The target is a DUF1830 domain-containing protein from Cyanophyceae.

Target sequence: MIRFFPLAASSKVRCTYHNESDRFQIIRVIEEGQWLERTLAAGQRLKFEAYRNSHVDIYIADMAMMVLSDRLSCEGLID

Starting nanobody, numbered sequentially along its chain: EVQLQESGGGLVQAGGSLRLSCAASGSIADALAVGWYRQAPGKQREVVAVILGGGELYYVDSVKGRFTISRDNAKNTVYLQMNSLKPEDTAVYYCNVLLRGPGFSSEWGKGTLVTVSS

This is the structural model for those sequences.
Amino acid sequence: MIRFFPLAASSKVRCTYHNESDRFQIIRVIEEGQWLERTLAAGQRLKFEAYRNSHVDIYIADMAMMVLSDRLSCEGLID
Amino acid sequence: EVQLQESGGGLVQAGGSLRLSCAASGSIADALAVGWYRQAPGKQREVVAVILGGGELYYVDSVKGRFTISRDNAKNTVYLQMNSLKPEDTAVYYCNVLLRGPGFSSEWGKGTLVTVSS
């Protein structure tokens, strides 16, 4: 029988996302039941705290519409 | 819902200046972005200048040093000062407000025509 031990309460990790494009972006850090939303200028970095399994959605402007460009795991953005 | 009205377009000689205004029917202080786009005949609508929610400014390269975006939150108005105008700046200029929400919500003005003659 495989047993799963409960882990200690999850703690958030420090993350950085870097807008390496030459355009502004909208960033959503997605957590259960809510999200944090920020605008980033070209070249700007966003520092935030998130759980490792949280995701970051990256939106770019395409003909004046915001479209989802990428979805990133916060684990890949840990400092 | 916010309604937008542009004004200030017209005919101007190359090297001249115009100031565009965009009056909003309600508060735009919490918008994700406010700005100006333009569409020349036969071309796709393109970003010109944007004020981001954090206060950072963005300009397309072709207008840097010539155009200045600003806002007056008390009047719910966004401005575009256009100096050293060139014929290639000829386009319909649109005000845009990007609002928060699950799918994002863009509000557009009806546009104001800017014609720059040589």

All structures and outcomes here are computational predictions, assessed at the binding interface rather than measured.

## Mutant 1: Gly53 to Asp

After Gly53 changes to Asp in CDR2, the binder is predicted to hold the target more tightly than the starting design does. The start has no reliable binding mode, whereas Asp53 lies against target Arg38 and hydrogen-bonds to the backbone and side chain of target Thr39. A short, acidic side chain probably supplies an anchor that glycine cannot. This mutant becomes the template, the best design so far, on which further changes are made.

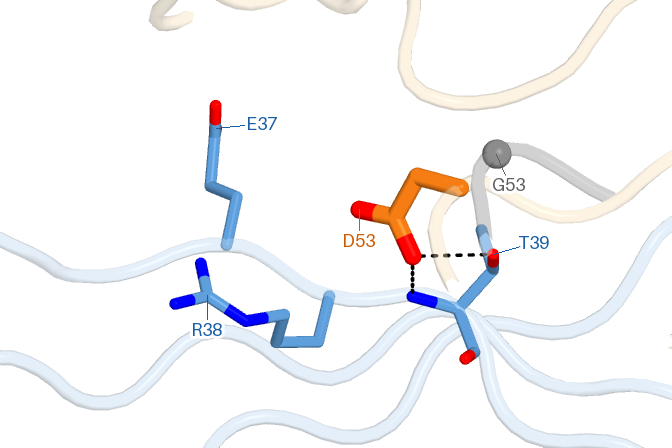
Gly53 to Asp, with the old residue in gray, the new in orange, and target Glu37, Arg38 and Thr39 in blue. The close-ups each come from a single predicted structure, whose polar contacts are dashed; only those that persist from model to model count as bonds in the text.

## Mutant 2: Asp53 to Thr

Changing Asp53 to Thr decreases the binder's predicted affinity. Threonine preserves the hydrogen bonds to target Thr39, but neither it nor binder Leu32 now rests against target Arg38. Aspartate's negative charge may suit that arginine better than a neutral hydroxyl does, and Asp53 stays.

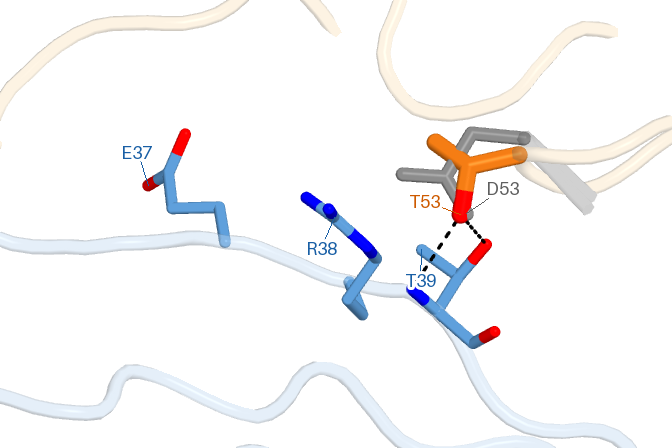
Asp53 to Thr beside target Glu37, Arg38 and Thr39.

## Mutant 3: Leu32 to Asn, Asp53 to Glu

With Leu32 to Asn and Asp53 to Glu, the binder likely ranks far below the template. Leu32 in CDR1 ordinarily lies along the target strand from Glu37 to Thr39, which Asp53 also grips. The mutant yields no dependable complex, and this pair alone cannot distinguish added polarity at 32 from added length at 53.

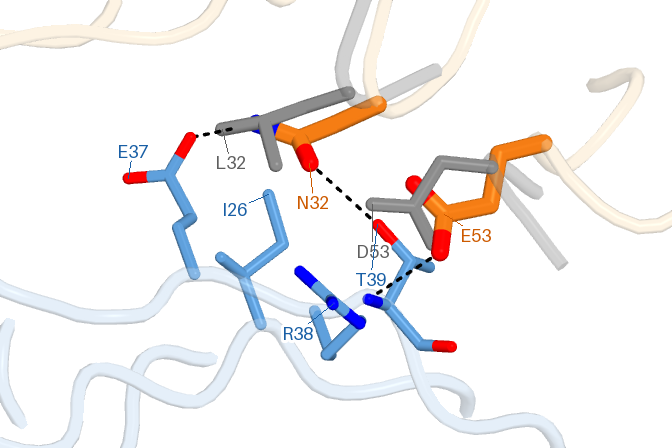
Leu32 to Asn and Asp53 to Glu near target Ile26 and Glu37 to Thr39.

## Mutant 4: Leu52 to Ile

After Leu52 becomes Ile, the binder is expected to hold on far more loosely than the template. Leu52 in CDR2 fits against target Phe24, Thr39 and Ala41, and its isomer gives no convincing placement. Both are hydrophobic, so shape probably matters here.

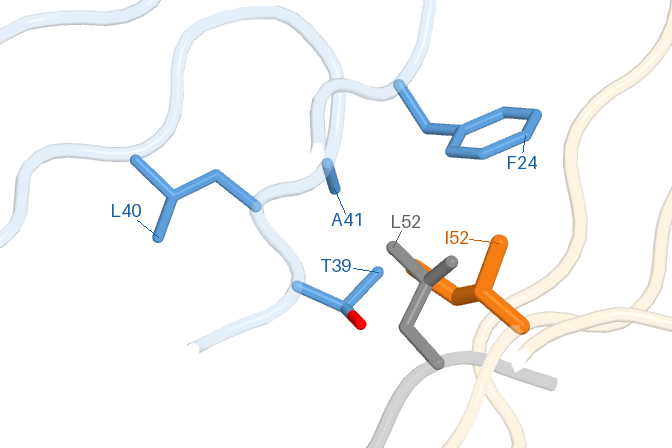
Leu52 to Ile beside target Phe24, Thr39 and Ala41.

## Mutant 5: Glu56 to Asp, Tyr58 to Val

Changing Glu56 to Asp and Tyr58 to Val leaves predicted affinity about the same. In CDR2, the shorter Asp56 only grazes target Ala41 and Gln44, and Val58 gives up tyrosine's packing against target Arg23 and Phe24. A new salt bridge from binder Arg100 to target Glu37 may compensate. The template is unchanged.

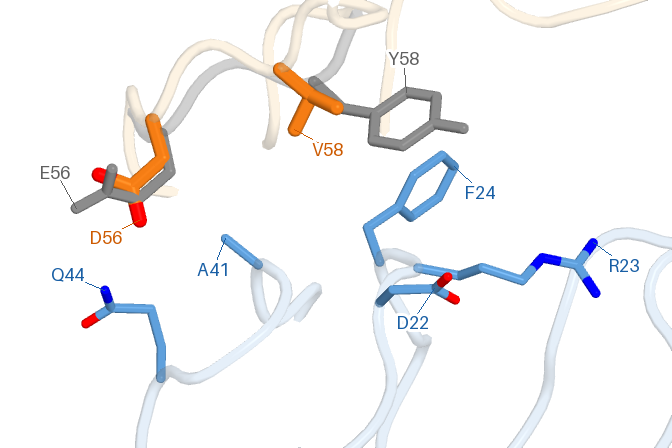
Glu56 to Asp and Tyr58 to Val near target Arg23, Phe24, Ala41 and Gln44.

## Mutant 6: Leu52 to Val

With Leu52 to Val, the binder likely falls far below the template, and no trustworthy complex emerges. Valine, like isoleucine, branches next to the backbone, which may prevent it from matching leucine's fit against target Phe24, Thr39 and Ala41.

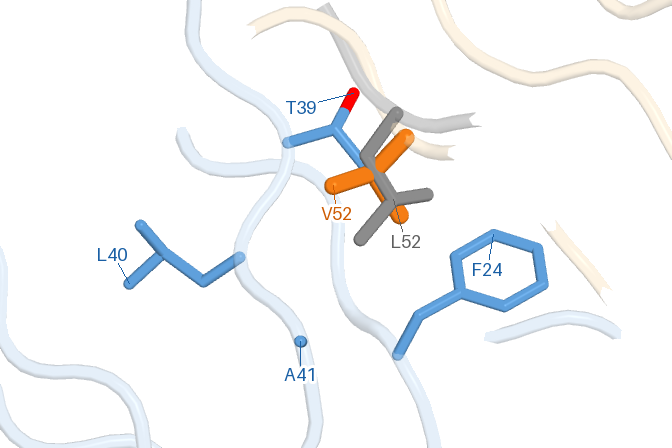
Leu52 to Val beside target Phe24, Thr39 and Ala41.

## Mutant 7: Ala33 to Leu, Leu52 to Phe, Asp53 to Gly

Together, Ala33 to Leu, Leu52 to Phe and Asp53 to Gly sharply decrease predicted affinity, leaving the binding mode unresolved. Ala33 has no stable target contact to lose, but the other changes put a bulky ring beside target Phe24 and remove the aspartate that bonds to target Thr39. No single change can be blamed.

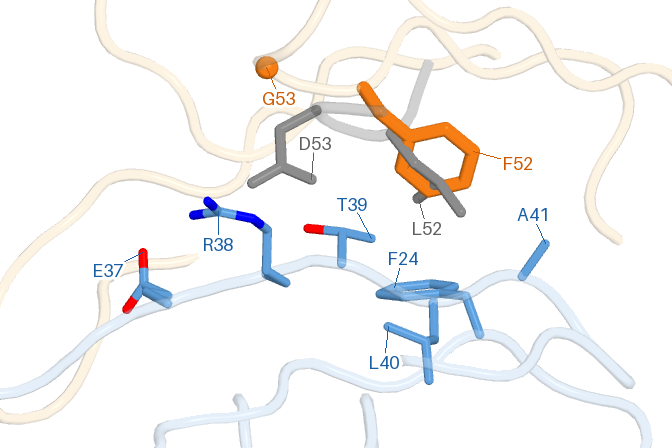
Leu52 to Phe and Asp53 to Gly near target Phe24, Arg38 and Thr39.

## Mutant 8: Leu32 to Asn

After Leu32 alone changes to Asn, the modelled hold is far looser than the template's, with no reliable docking. This change is therefore enough to produce a loss like that of mutant 3. Asparagine is close to leucine in size, suggesting that packing along target Glu37 to Thr39 needs a nonpolar side chain.

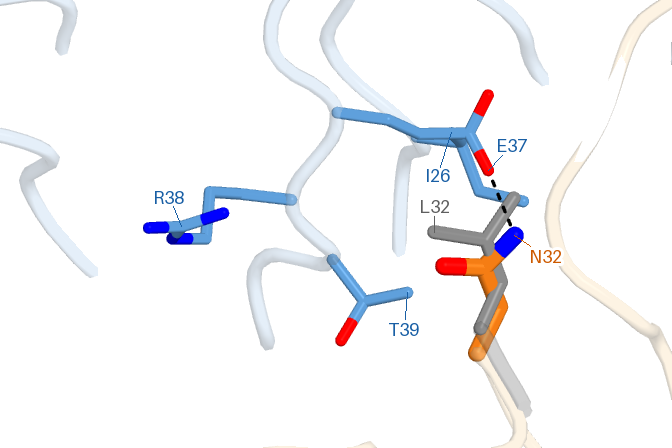
Leu32 to Asn beside target Ile26 and Glu37 to Thr39.

## Mutant 9: Leu32 to Val, Pro102 to Val, Phe104 to Ser

With Leu32 to Val, Pro102 to Val and Phe104 to Ser, the binder likely ranks far below the template and cannot be placed with confidence. In the template's CDR3, Pro102 meets target Trp35 and bonds through its backbone to target Arg28, while Phe104 covers target Ile26, Arg28 and Tyr59. Removing both rings while shortening residue 32 probably sacrifices too much packing.

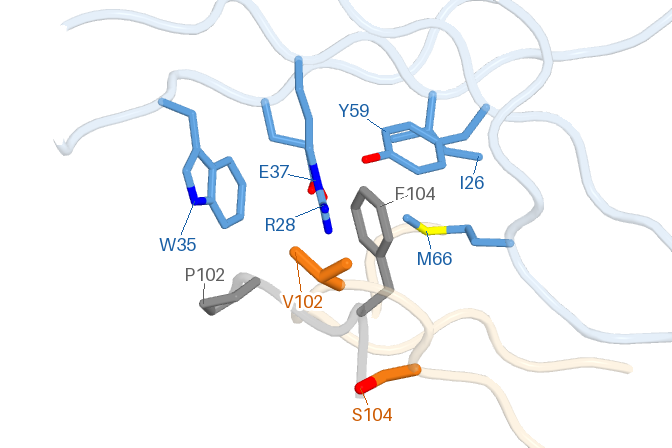
Pro102 to Val and Phe104 to Ser near target Ile26, Arg28, Trp35 and Tyr59.

## Mutant 10: Leu32 to Thr, Gly54 to Asp, Pro102 to Leu

Changing Leu32 to Thr, Gly54 to Asp and Pro102 to Leu greatly lowers computed affinity, and no clear binding mode remains. Two packing residues are replaced, and Gly54, which only brushes target Thr39, acquires a charge. Their separate effects are unknown.

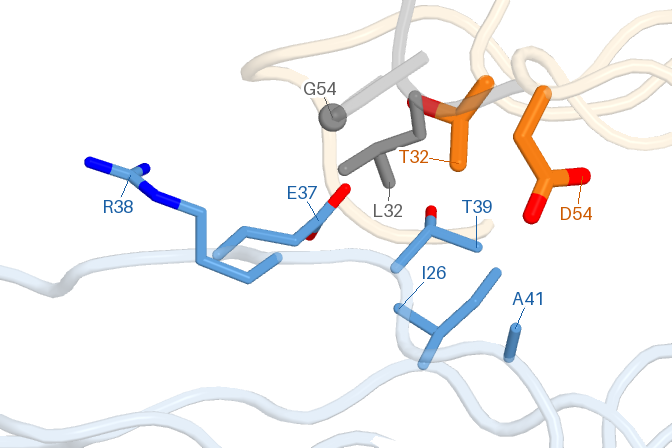
Leu32 to Thr and Gly54 to Asp near target Ile26, Glu37 and Thr39.

## Mutant 11: Tyr58 to Met

After Tyr58 becomes Met, the binder is predicted to hold on about as tightly as the template. Methionine retains contact with target Arg23 and Phe24 and also reaches Ala41. The aromatic ring seems dispensable, but the change is not adopted.

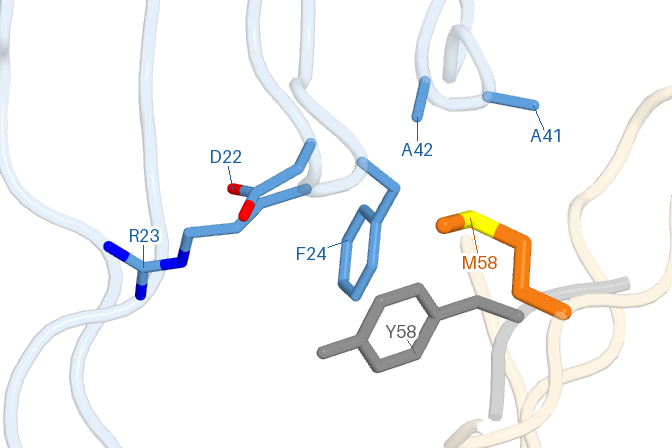
Tyr58 to Met beside target Arg23, Phe24 and Ala41.

## Mutant 12: Ala29 to Ser

The Ala29 to Ser change does not appreciably alter predicted affinity. Neither residue makes lasting contact with the target from this CDR1 position, so the added hydroxyl presumably has little to offer. Ala29 stays.

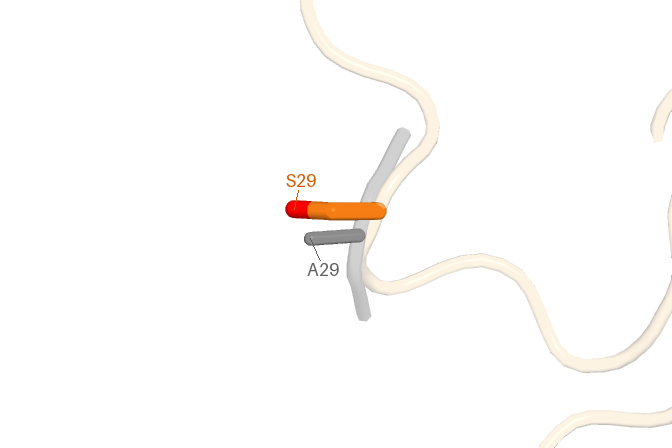
Ala29 to Ser, with no target residue close enough to draw.

## Mutant 13: Phe104 to Trp

With Phe104 to Trp, the binder likely ranks alongside the template. The larger ring keeps the old contacts, reaches target Met66 and hydrogen-bonds to target Glu37. However, binder Leu98 loses target Ile26 and Met66, and binder Gly101 loses its backbone bond to Glu37. Gains and losses appear to cancel, and Phe104 stays.

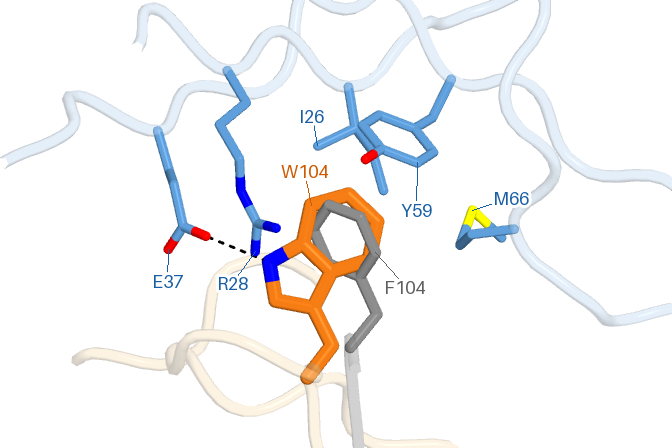
Phe104 to Trp among target Ile26, Arg28, Glu37, Tyr59 and Met66.

## Mutant 14: Tyr58 to Val, Leu98 to Ile, Ser106 to Asn

After Tyr58 to Val, Leu98 to Ile and Ser106 to Asn, the binder is expected to grip more tightly than the template. In CDR3, Ile98 adds target Phe24 to leucine's contacts with Ile26 and Met66. Ser106 had no steady partner, but Asn106 hydrogen-bonds to the backbone of target Met63, as binder Trp108 now does too. Val58 makes little contact, so the CDR3 changes are plausible contributors, though none is isolated. All three enter the template.

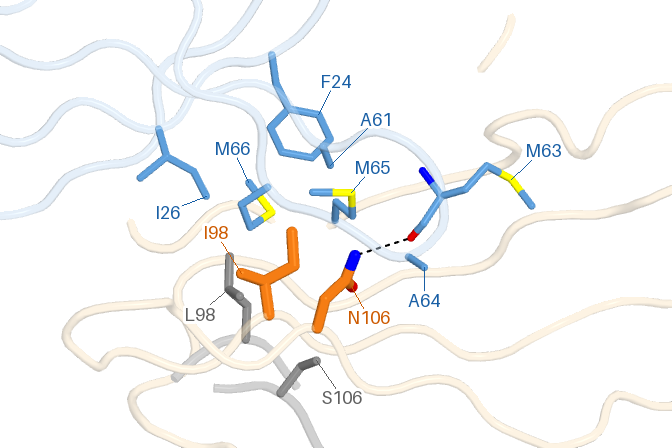
Leu98 to Ile and Ser106 to Asn near target Phe24, Ile26, Met63 and Met66.

## Mutant 15: Ala33 to Leu

Changing Ala33 to Leu increases predicted affinity. In the current template, Ala33 in CDR1 touches target Phe24, and leucine offers that ring more nonpolar surface. Framework Val47 also meets Phe24, and binder Trp108 reaches target Ala64, apparently outweighing some lost contacts with target Thr39 and Ala41. Leu33 joins the template, showing that a change from an unfavorable combination (mutant 7) can merit its own test.

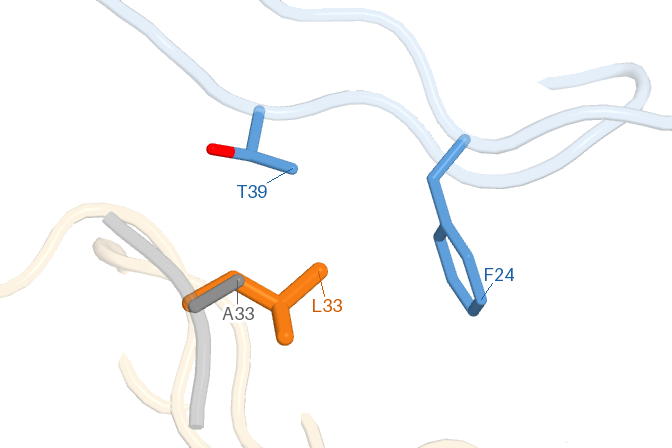
Ala33 to Leu beside target Phe24 and Thr39.

## Mutant 16: Leu32 to Lys

With Leu32 to Lys, the binder likely ranks far below the template. Lysine keeps leucine's contacts with target Ile26, Glu37 and Thr39 and even forms a salt bridge with Glu37. Among other shifts, binder Ile98 loses target Ile26 and binder Pro102 loses target Trp35. The contacts do not fully explain so large a drop; partly burying a charge may cost more than the bridge returns.

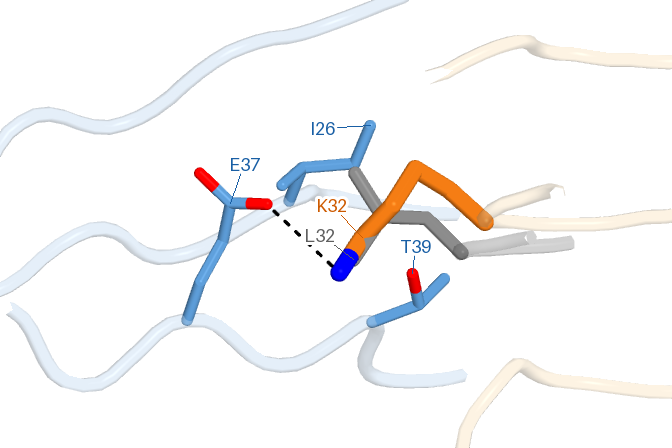
Leu32 to Lys beside target Ile26, Glu37 and Thr39.

## Mutant 17: Leu52 to Phe, Asp53 to Gly

After Leu52 to Phe and Asp53 to Gly, the predicted hold is far looser than the template's, and no credible complex forms. The likely causes are a disturbed fit against target Phe24 and the loss of aspartate's contacts with target Arg38 and Thr39, though the two remain unseparated.

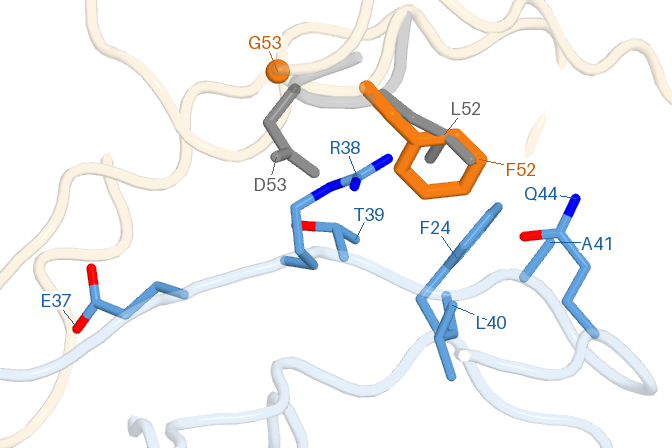
Leu52 to Phe and Asp53 to Gly, laid onto the template's pose, near target Phe24, Arg38 and Thr39.

## Mutant 18: Val34 to Leu, Glu56 to Asp

Changing Val34 to Leu and Glu56 to Asp raises predicted affinity. Residue 34 in CDR1 has no persistent target contact in either form, and both acids at 56 hydrogen-bond to target Gln44. These contacts do not explain the gain. Both changes are kept.

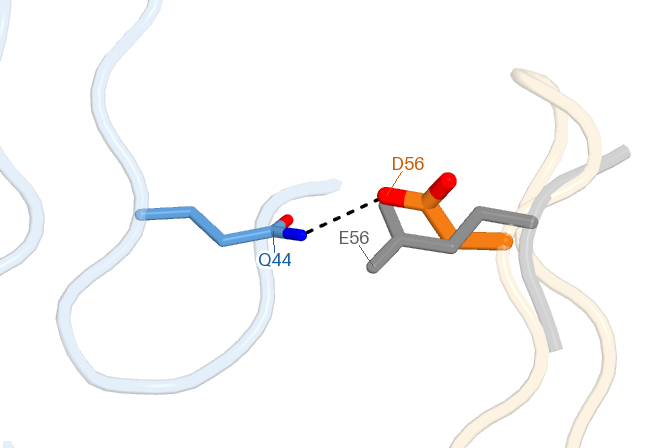
Glu56 to Asp beside target Gln44.

## The final design

Mutant 18 is the best overall, with a confidently modelled interface and far better predicted binding than the start. It carries Ala33 to Leu, Val34 to Leu, Gly53 to Asp, Glu56 to Asp, Tyr58 to Val, Leu98 to Ile and Ser106 to Asn.

Final sequence: EVQLQESGGGLVQAGGSLRLSCAASGSIADALLLGWYRQAPGKQREVVAVILDGGDLVYVDSVKGRFTISRDNAKNTVYLQMNSLKPEDTAVYYCNVILRGPGFSNEWGKGTLVTVSS

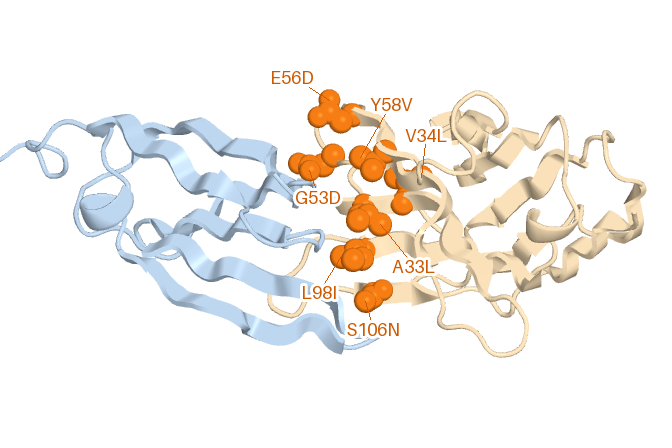
The final complex, with the target pale blue, the binder pale orange and side chains that differ from the start as orange spheres.

## What this target wants

The predictions favor aliphatic side chains around target Phe24 and Ile26, notably binder Leu32, Leu33, Leu52 and Ile98. Beside them, binder Pro102 meets target Trp35, and an aromatic residue at 104, either Phe or Trp, covers target Ile26, Arg28 and Tyr59.

The best-supported polar anchor is binder Asp53, which in the final model hydrogen-bonds to target Thr39 and forms a salt bridge with target Arg38. Binder Asp56, Arg100 and Asn106 add links to target Gln44, Glu37 and the Met63 backbone, respectively. Binder positions 29 and 58 appear tolerant.

The predictions disfavor polar or charged residues at binder position 32, branching next to the backbone at 52, and giving up aspartate at 53. Combinations that remove Pro102, with or without the ring at 104, also fare poorly, although each alters Leu32 as well.